User: The target is a MarR family transcriptional regulator from Aquaspirillaceae, possibly just one domain of it: MPAALPPNALNDPISLMYFAYRAFTGKPDELLAERGLARVHHRILHFVGKNPGLSVNALLRILDVSKQAVNAPLRHLQEQGLIVATLARHDRRVKELRLTESGQVLLQQLSENQLRMMAAVTHELGEADMAAWWRVTTQFARFAVGNN

The starting design is a 94-residue minibinder: GLEEIKEEAFELTKEYEKVYEEAYKLIFKNPNHPLAKKLKEKMRALIKAANALVDLVEDGEIDEGLFEEIKEEVKKHLEEVKEVYEELKEAVSQ

Predicted starting complex, target first:
Amino acid sequence: MPAALPPNALNDPISLMYFAYRAFTGKPDELLAERGLARVHHRILHFVGKNPGLSVNALLRILDVSKQAVNAPLRHLQEQGLIVATLARHDRRVKELRLTESGQVLLQQLSENQLRMMAAVTHELGEADMAAWWRVTTQFARFAVGNN
Amino acid sequence: GLEEIKEEAFELTKEYEKVYEEAYKLIFKNPNHPLAKKLKEKMRALIKAANALVDLVEDGEIDEGLFEEIKEEVKKHLEEVKEVYEELKEAVSQ
């Protein structure tokens, strides 16, 4: 799709969000597909990696999904040696998640292309524009986490 | 009682976590070895049993008979994983 966009394809905020998201996820999707994994696995890896010891219930709230929606993807990651689930030391009724060393390596590979894209855009547009983007995007993200 | 069950489950998940990480490190270093495939099969069974243990304790309604059954399954699969792990470790250290 990168070769033939209509002249005004990027003059609309809904289309901009779609194309930006598609670009941001393209390379990670390719790496995931090589392992039989999908975007849901990437999201799990990302948030567990950012929050070692994240409880399963906290993960469900972050992703805004049911436990049923996460069970199979989580088991797939466990069976690939990428995530381990144990009981929390401080509350032994809490199931918590941690990336293995291999899970951290995969997450780094998935993030690398996205971080390079962020760096390239920052180089093109400058820090002030990226700071404005951060502020705007944060406002949108707050709709997803509840109170505005 | 209940606190002893929770402590026992916690200690078993600590052992499981250590075995899990060591097993997959060896599997990843030897992805095409027949024993690595066998180890991965044993790990799949262990993961299922360990998840059942964690889910039982997380739910907070602990049936002592079910706990003993699940505990024995985890221990069985831990032993099977350790056996294949040592076989693979020996086979690839030559």
């Amino acid at each position: 799709m990168p070769a033939a966009l209509p002249p005004n394809a990027l003059n609309d905020p809904i289309s901009l969000m779609y194309f930006a998201y598609r670009a941001f996820t393209g390379k990670p999707d390719e790496l995931l597909a090589e392992r039989g994994l999908a975007r849901v696995h990437h999201r799990i890896l990302h948030f567990v990696g950012k929050n070692p010891g994240l409880s399963v219930n906290a993960l469900l709230r972050i992703l805004d999904v049911s436990k049923q929606a996460v069970n199979a993807p989580l088991r797939h990651l466990q069976e690939q040696g990428l995530i381990v689930a144990t009981l929390a030391r401080h509350d032994r009724r809490v199931k918590e998640l941690r990336l293995t060393e291999s899970g951290q390596v995969l997450l780094q590979q998935l993030s690398e292309n996205q971080l390079r894209m962020m760096a390239a855009v920052t180089h093109e547009l400058g820090e002030a524009d990226m700071a404005a983007w951060w502020r705007v995007t944060t406002q949108f993200a707050r709709f997803a986490v509840g109170n505005n | 009682g209940l606190e002893e069950i929770k402590e026992e489950a916690f200690e078993l998940t600590k052992e499981y976590e250590k075995v899990y990480e060591e097993a997959y490190k060896l599997i990843f270093k030897n992805p095409n070895h027949p024993l690595a495939k066998k180890l991965k099969e044993k790990m799949r069974a262990l993961i299922k049993a360990a998840n059942a243990l964690v889910d039982l304790v997380e739910d907070g309604e602990i049936d002592e008979g079910l706990f003993e059954e699940i505990k024995e399954e985890v221990k069985k699969h831990l032993e099977e994983v350790k056996e294949v792990y040592e076989e693979l470790k020996e086979a690839v250290s030559q």

Where does it sit?

Model: Its first two helices lie against the target's strands around Val84, Leu87 and Lys95, the loop carrying Arg92 and Arg93, and the helix end at Gln78 and Glu79. All structures and outcomes here are computed, with effects on binding inferred from predicted complexes rather than measured.

User: Binder Ala9 only grazes target Leu87. What does A9N do?

Model: The variant is far less likely to bind, by the model, and has no reliable placement on the target. Asparagine may suit the helix less well than alanine, but the contacts offer no explanation.

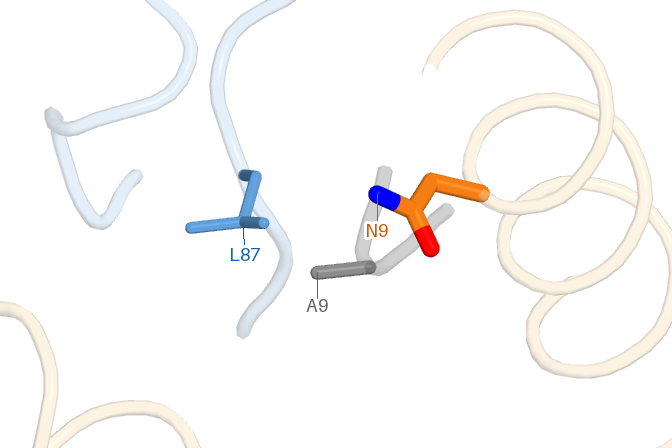
A9N is laid onto the earlier pose near target Leu87, with the old side chain gray, the new one orange and target residues blue. Each close-up shows one of several predicted models, with close polar atoms joined by dashes; the text counts only contacts that most of the models share.

User: Binder Asp55 forms a salt bridge with target Lys95, while Glu58 pairs with target Lys67 and touches Arg93. What about D55E with E58Q?

Model: Predicted binding is about as likely as before, so the starting design stays. Both salt bridges go, and Gln58 hydrogen-bonds to the target's Arg93 backbone. That bond may compensate, or these bridges may contribute little.

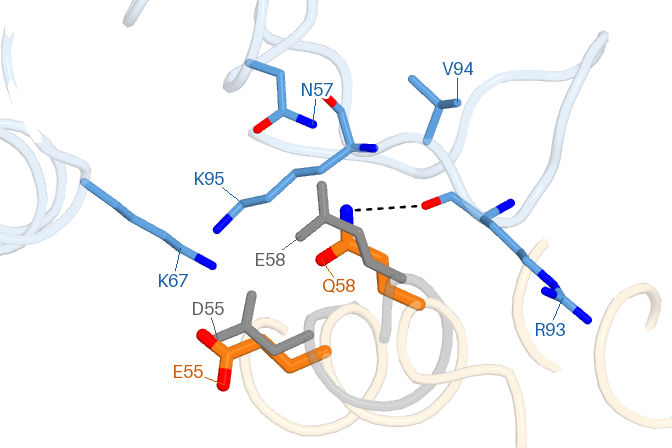
D55E and E58Q are shown with target Lys67, Arg93 and Lys95.

User: And E21W with R44N? Binder Glu21 and Arg44 pair with target Arg98 and Glu79, respectively.

Model: The model finds binding much less likely and settles on no trustworthy arrangement. Removing both charge pairs could be responsible, as could tryptophan's bulk.

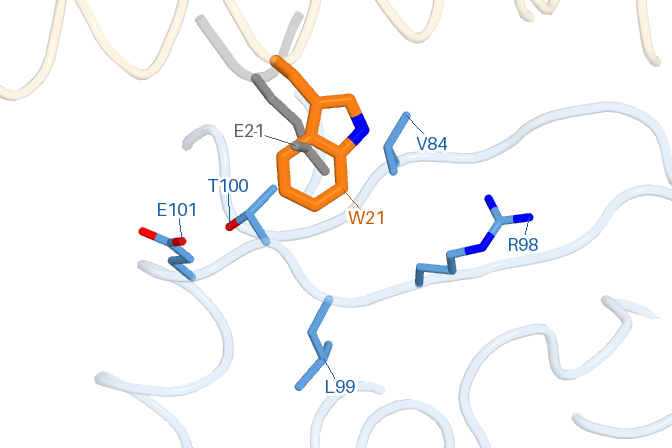
E21W is shown with target Val84, Arg98 and Glu101.

User: Binder Lys6 lies against target Arg93, close to its positive charge. How does K6L fare?

Model: It is more likely to bind, by the model, and becomes the current lead. Leu6 still touches target Arg93, probably preserving contact with the arginine's hydrocarbon stem while removing the repulsion.

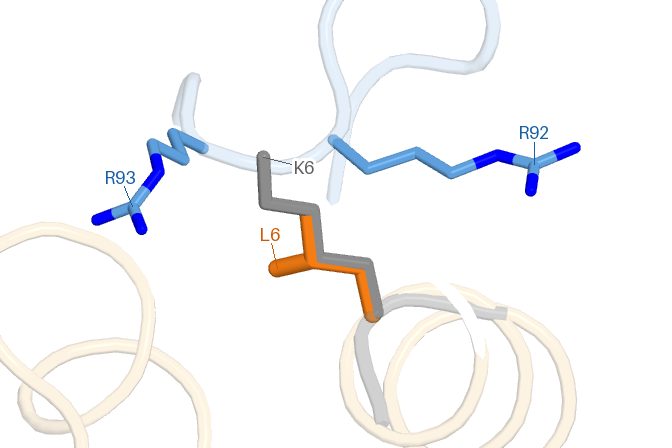
K6L is shown with target Arg92 and Arg93.

User: Binder Phe28 rests on target Gly81 and Ser102. What happens with F28Q?

Model: The predicted chance of binding falls. Gln28 finds no lasting partner and the pose shifts: binder Thr13 and Tyr16 gain hydrogen bonds to the target backbone, but Tyr20 loses its hold on target Gln78. Some contact at position 28 may help keep the binder in place.

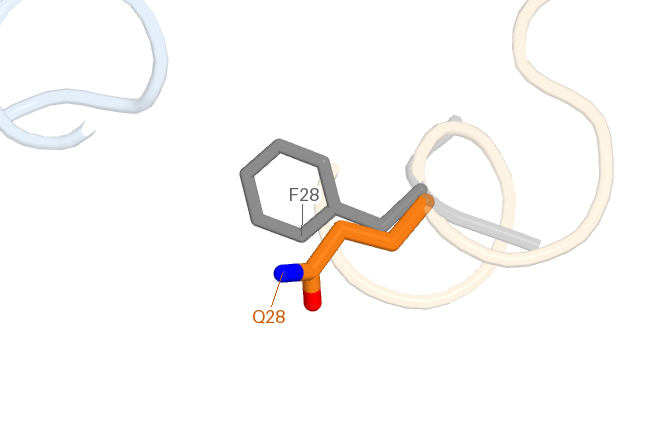
F28Q is shown with the old binder laid onto the new pose and no target residue near enough to draw.

User: What if L6W comes with F28A? Binder Leu6 touches target Arg93, and Phe28 still meets Gly81 and Ser102.

Model: That variant is much less likely to bind in the prediction. Trp6 reaches target Arg92 as well as Arg93, but Ala28 hardly reaches Ser102, and packing against Gln78 and Glu79 thins. That end of the interface may loosen, though neither substitution is isolated.

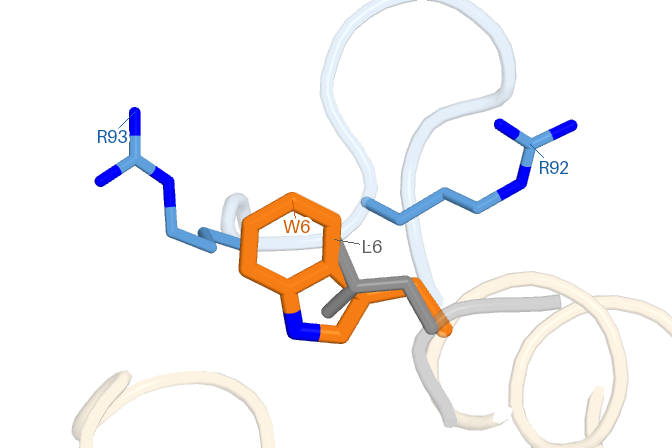
L6W is shown with target Arg92 and Arg93.

User: Binder Phe10 nestles against target Leu87, Ala88, Arg89 and Arg92. What does F10R do?

Model: By the model, binding becomes less likely. Arg10 touches only target Arg92. The ring's broad nonpolar face probably suits this loop better than a flexible positive side chain among arginines.

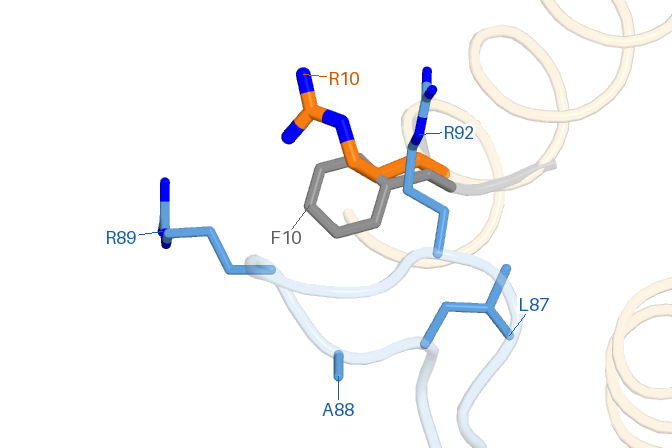
F10R is shown with target Leu87, Ala88, Arg89 and Arg92.

User: Suppose that ring is replaced through F10N, together with E17R. Binder Glu17 touches target Val84 and Thr86 and pairs with Arg98.

Model: The pair is predicted to be far less likely to bind. Asn10 also retains only target Arg92, while Arg17 keeps Val84 and Thr86 but brings positive charge beside Arg98. Lost packing and new repulsion plausibly add up.

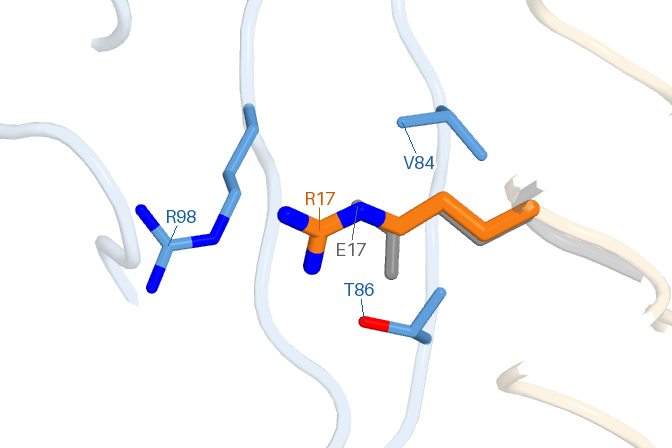
E17R is shown with target Val84, Thr86 and Arg98.

User: How about L2Q with I47H? Binder Leu2 skims target Arg93, and Ile47 sits against Gln78 and Glu79.

Model: The modelled likelihood of binding drops sharply. Gln2 stays peripheral, His47 touches only target Gln78, and the binder's Asp55 loses its bridge to target Lys95. A poorer fit at position 47 is the likelier cause, though it is not tested alone.

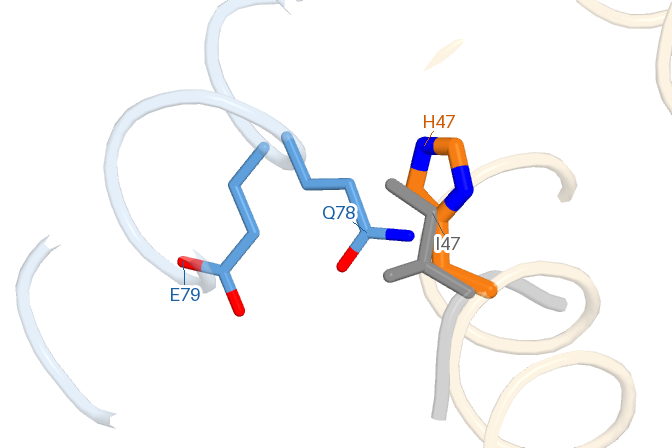
I47H is shown with target Gln78 and Glu79.

User: Binder Arg44 leans on target Glu79 and pairs with its charge, and Asn51 hydrogen-bonds to target Gln78. What do R44H and N51D give?

Model: A variant more likely to bind, by the model, so both join K6L in the current lead. His44 stays against target Glu79 and hydrogen-bonds to its backbone. Asp51 keeps the Gln78 bond and adds salt bridges to target Arg75 and Lys95. An acid of asparagine's size seems well suited to those positive neighbors, but either substitution could contribute.

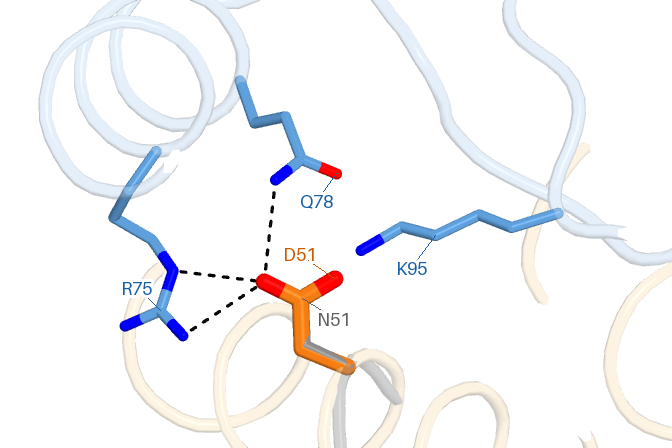
N51D is shown with target Arg75, Gln78 and Lys95.

User: Consider E7Y with Y20S. Binder Glu7 pairs with target Arg92. Tyr20 hydrogen-bonds to the backbone of target Gln78, Gly81 and Ile83, and also contacts Val84 and Thr100.

Model: Binding is far less likely, according to the model. Tyr7 only brushes target Arg92, and Ser20 makes no persistent contact. Serine has a hydroxyl but presumably lacks the reach and surface to replace tyrosine. The lost charge pair may matter too.

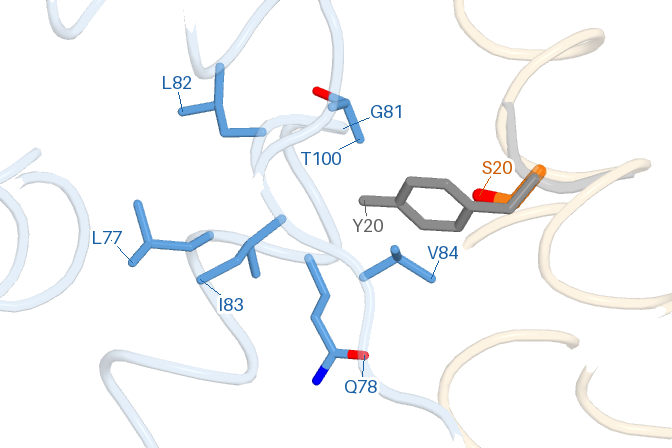
Y20S is shown with target Gln78, Gly81, Ile83, Val84 and Thr100.

User: And E58Y with E61K? Binder Glu58 bridges to target Lys67, while Glu61 is at the fringe of Arg93.

Model: These leave the design less likely to bind in the model. Tyr58 hydrogen-bonds to target Asn57 and touches Lys95, and Lys61 remains marginal. Binder Asp59 takes over the Lys67 bridge but loses its backbone bond to target Arg93, and binder Asp51 loses its bond to Gln78. Those disturbances, or extra positive charge near Arg93, may outweigh the gains.

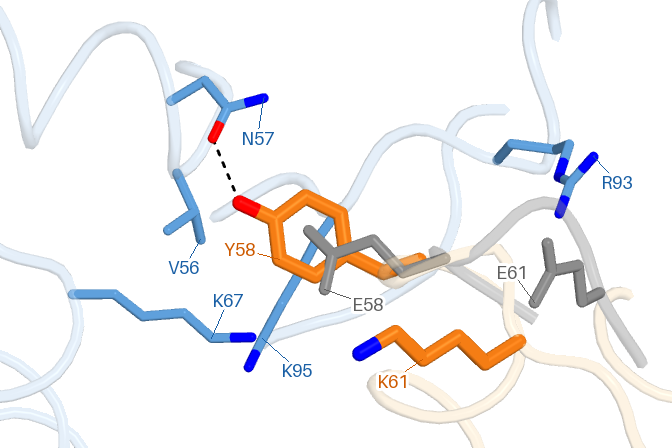
E58Y and E61K are shown with target Asn57, Lys67, Arg93 and Lys95.

User: What about F28N with V54M? Binder Phe28 covers target Gly81 and Ser102, and Val54 touches Leu87 and Lys95.

Model: The model rates this variant more likely to bind, and both substitutions enter the current lead. Asn28 hydrogen-bonds to target Ser102, which the longer glutamine does not manage. Met54 keeps target Leu87 and Lys95 and extends to Ala85 and Thr86, probably covering the strand more fully. Their separate contributions are unknown.

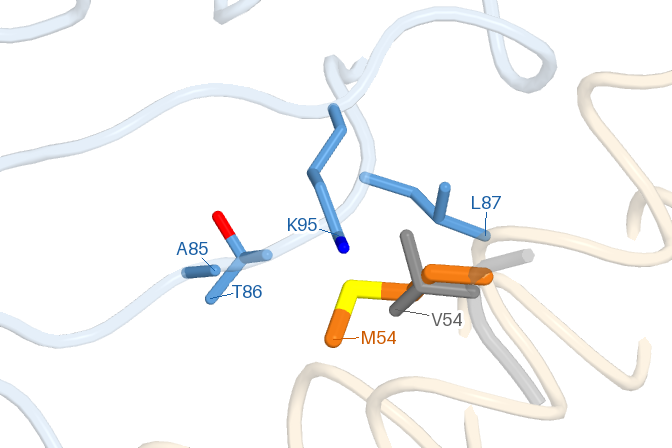
V54M is shown with target Ala85, Thr86, Leu87 and Lys95.

User: Binder Tyr20 lies among target Gln78, Gly81, Ile83, Val84 and Thr100. Tyr24 spans target Glu79 to Gly81 and hydrogen-bonds to the Glu79 backbone. What do Y20Q and Y24H do?

Model: Together they lower the predicted likelihood of binding. Gln20 touches only target Val84. His24 keeps the backbone bond but rests only against Gly81, and binder His44 loses its own bond to target Glu79. The smaller side chains apparently cover this turn less well.

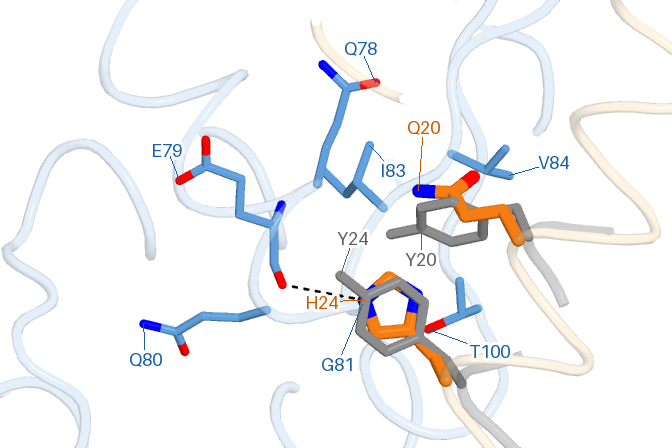
Y20Q and Y24H are shown with target Gln78 to Gly81, Ile83, Val84 and Thr100.

User: With binder Leu6 against target Arg93 and Tyr24 across that same turn, how do L6I and Y24E fare?

Model: The variant is less likely to bind, by the model. Ile6 touches target Arg92 and Arg93, whereas Glu24 keeps only Gly81 and loses the backbone bond. The missing ring and an acid near target Glu79 are plausible causes, although isoleucine may play a part.

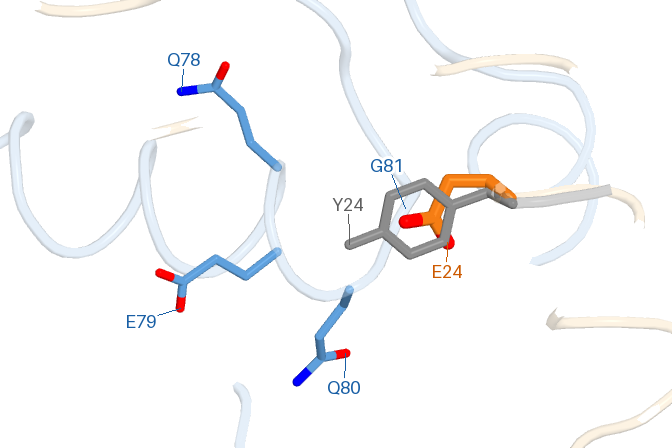
Y24E is shown with target Gln78, Glu79, Gln80 and Gly81.

User: Binder Met54 contacts target Ala85, Thr86, Leu87 and Lys95, and Gly60 makes a backbone hydrogen bond to target Arg93. What follows from M54D with G60Y?

Model: Predicted binding becomes much less likely. Asp54 gives up target Ala85 and Thr86 and pairs with Lys95, but binder Asp55 loses that same partner. Binder positions 57 and 60 both lose their backbone bonds to target Arg93. Packing seems to be sacrificed for no net charge pairing, and the binder's loop may need glycine's flexibility.

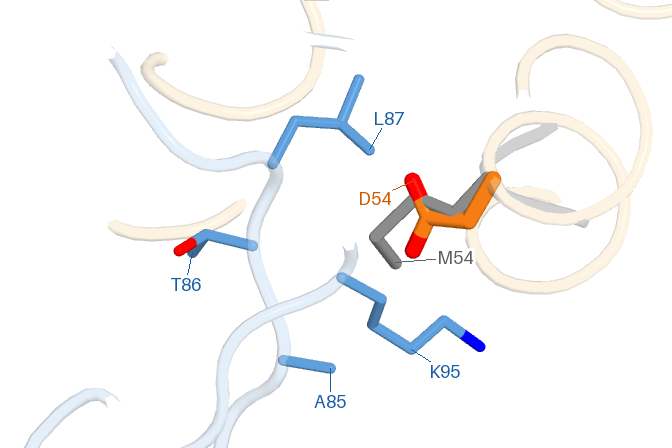
M54D is shown with target Ala85, Thr86, Leu87 and Lys95.

User: Binder Glu7 pairs with target Arg92, and Lys14 lightly meets Thr86 and Leu87. What about E7D with K14R?

Model: The model sees essentially no change in the likelihood of binding, so the current lead stays. Asp7 keeps the salt bridge, suggesting either acid can serve. Arg14 comes near positive target Arg89 with no evident net cost.

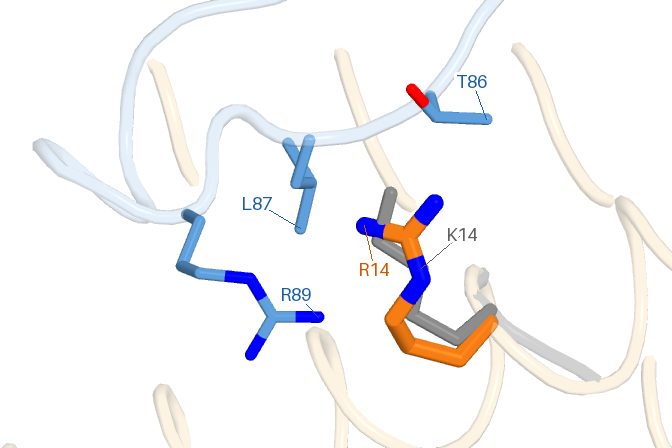
K14R is shown with target Thr86, Leu87 and Arg89.

User: Which design is best overall?

Model: The one carrying K6L, F28N, R44H, N51D and V54M. By the model, it is far more likely to bind than the start, and its interface is predicted with confidence: GLEEILEEAFELTKEYEKVYEEAYKLINKNPNHPLAKKLKEKMHALIKAADALMDLVEDGEIDEGLFEEIKEEVKKHLEEVKEVYEELKEAVSQ

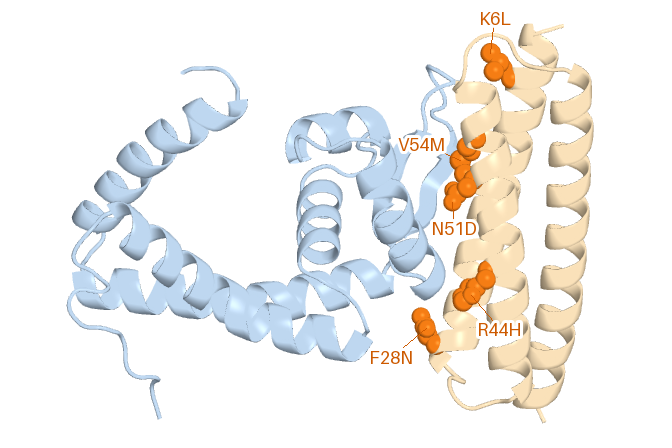
The whole final complex is shown with the target pale blue, the binder pale orange and the side chains that differ from the start as orange spheres.

User: What does this target want from a binder?

Model: The predictions favor broad packing along the target's strand and its ends. Binder Phe10 covers the target loop beyond Leu87, Met54 lies along the strand, and Tyr20 and Tyr24 supply both ring surface and hydrogen bonds at the turn around Gly81. Binder Ile47 and His44 sit by target Glu79, Asn28 reaches Ser102, and Leu6 offers an uncharged contact to Arg93.

Around that packing, they favor acids facing the target's positive residues: binder position 7 toward Arg92, 17 and 21 toward Arg98, and 51 toward Arg75 and Lys95. The charge pairs at binder positions 55 and 58 appear more negotiable.

They disfavor positive side chains at binder positions 6, 10 and 17, smaller polar replacements at 10, 20 and 24, an acid at 54, and substitutions for Ala9 or Gly60 like those tried. Much of this rests on paired substitutions, so the evidence for any single position is firmest for Ala9, Leu6, Phe10 and keeping a target contact at 28.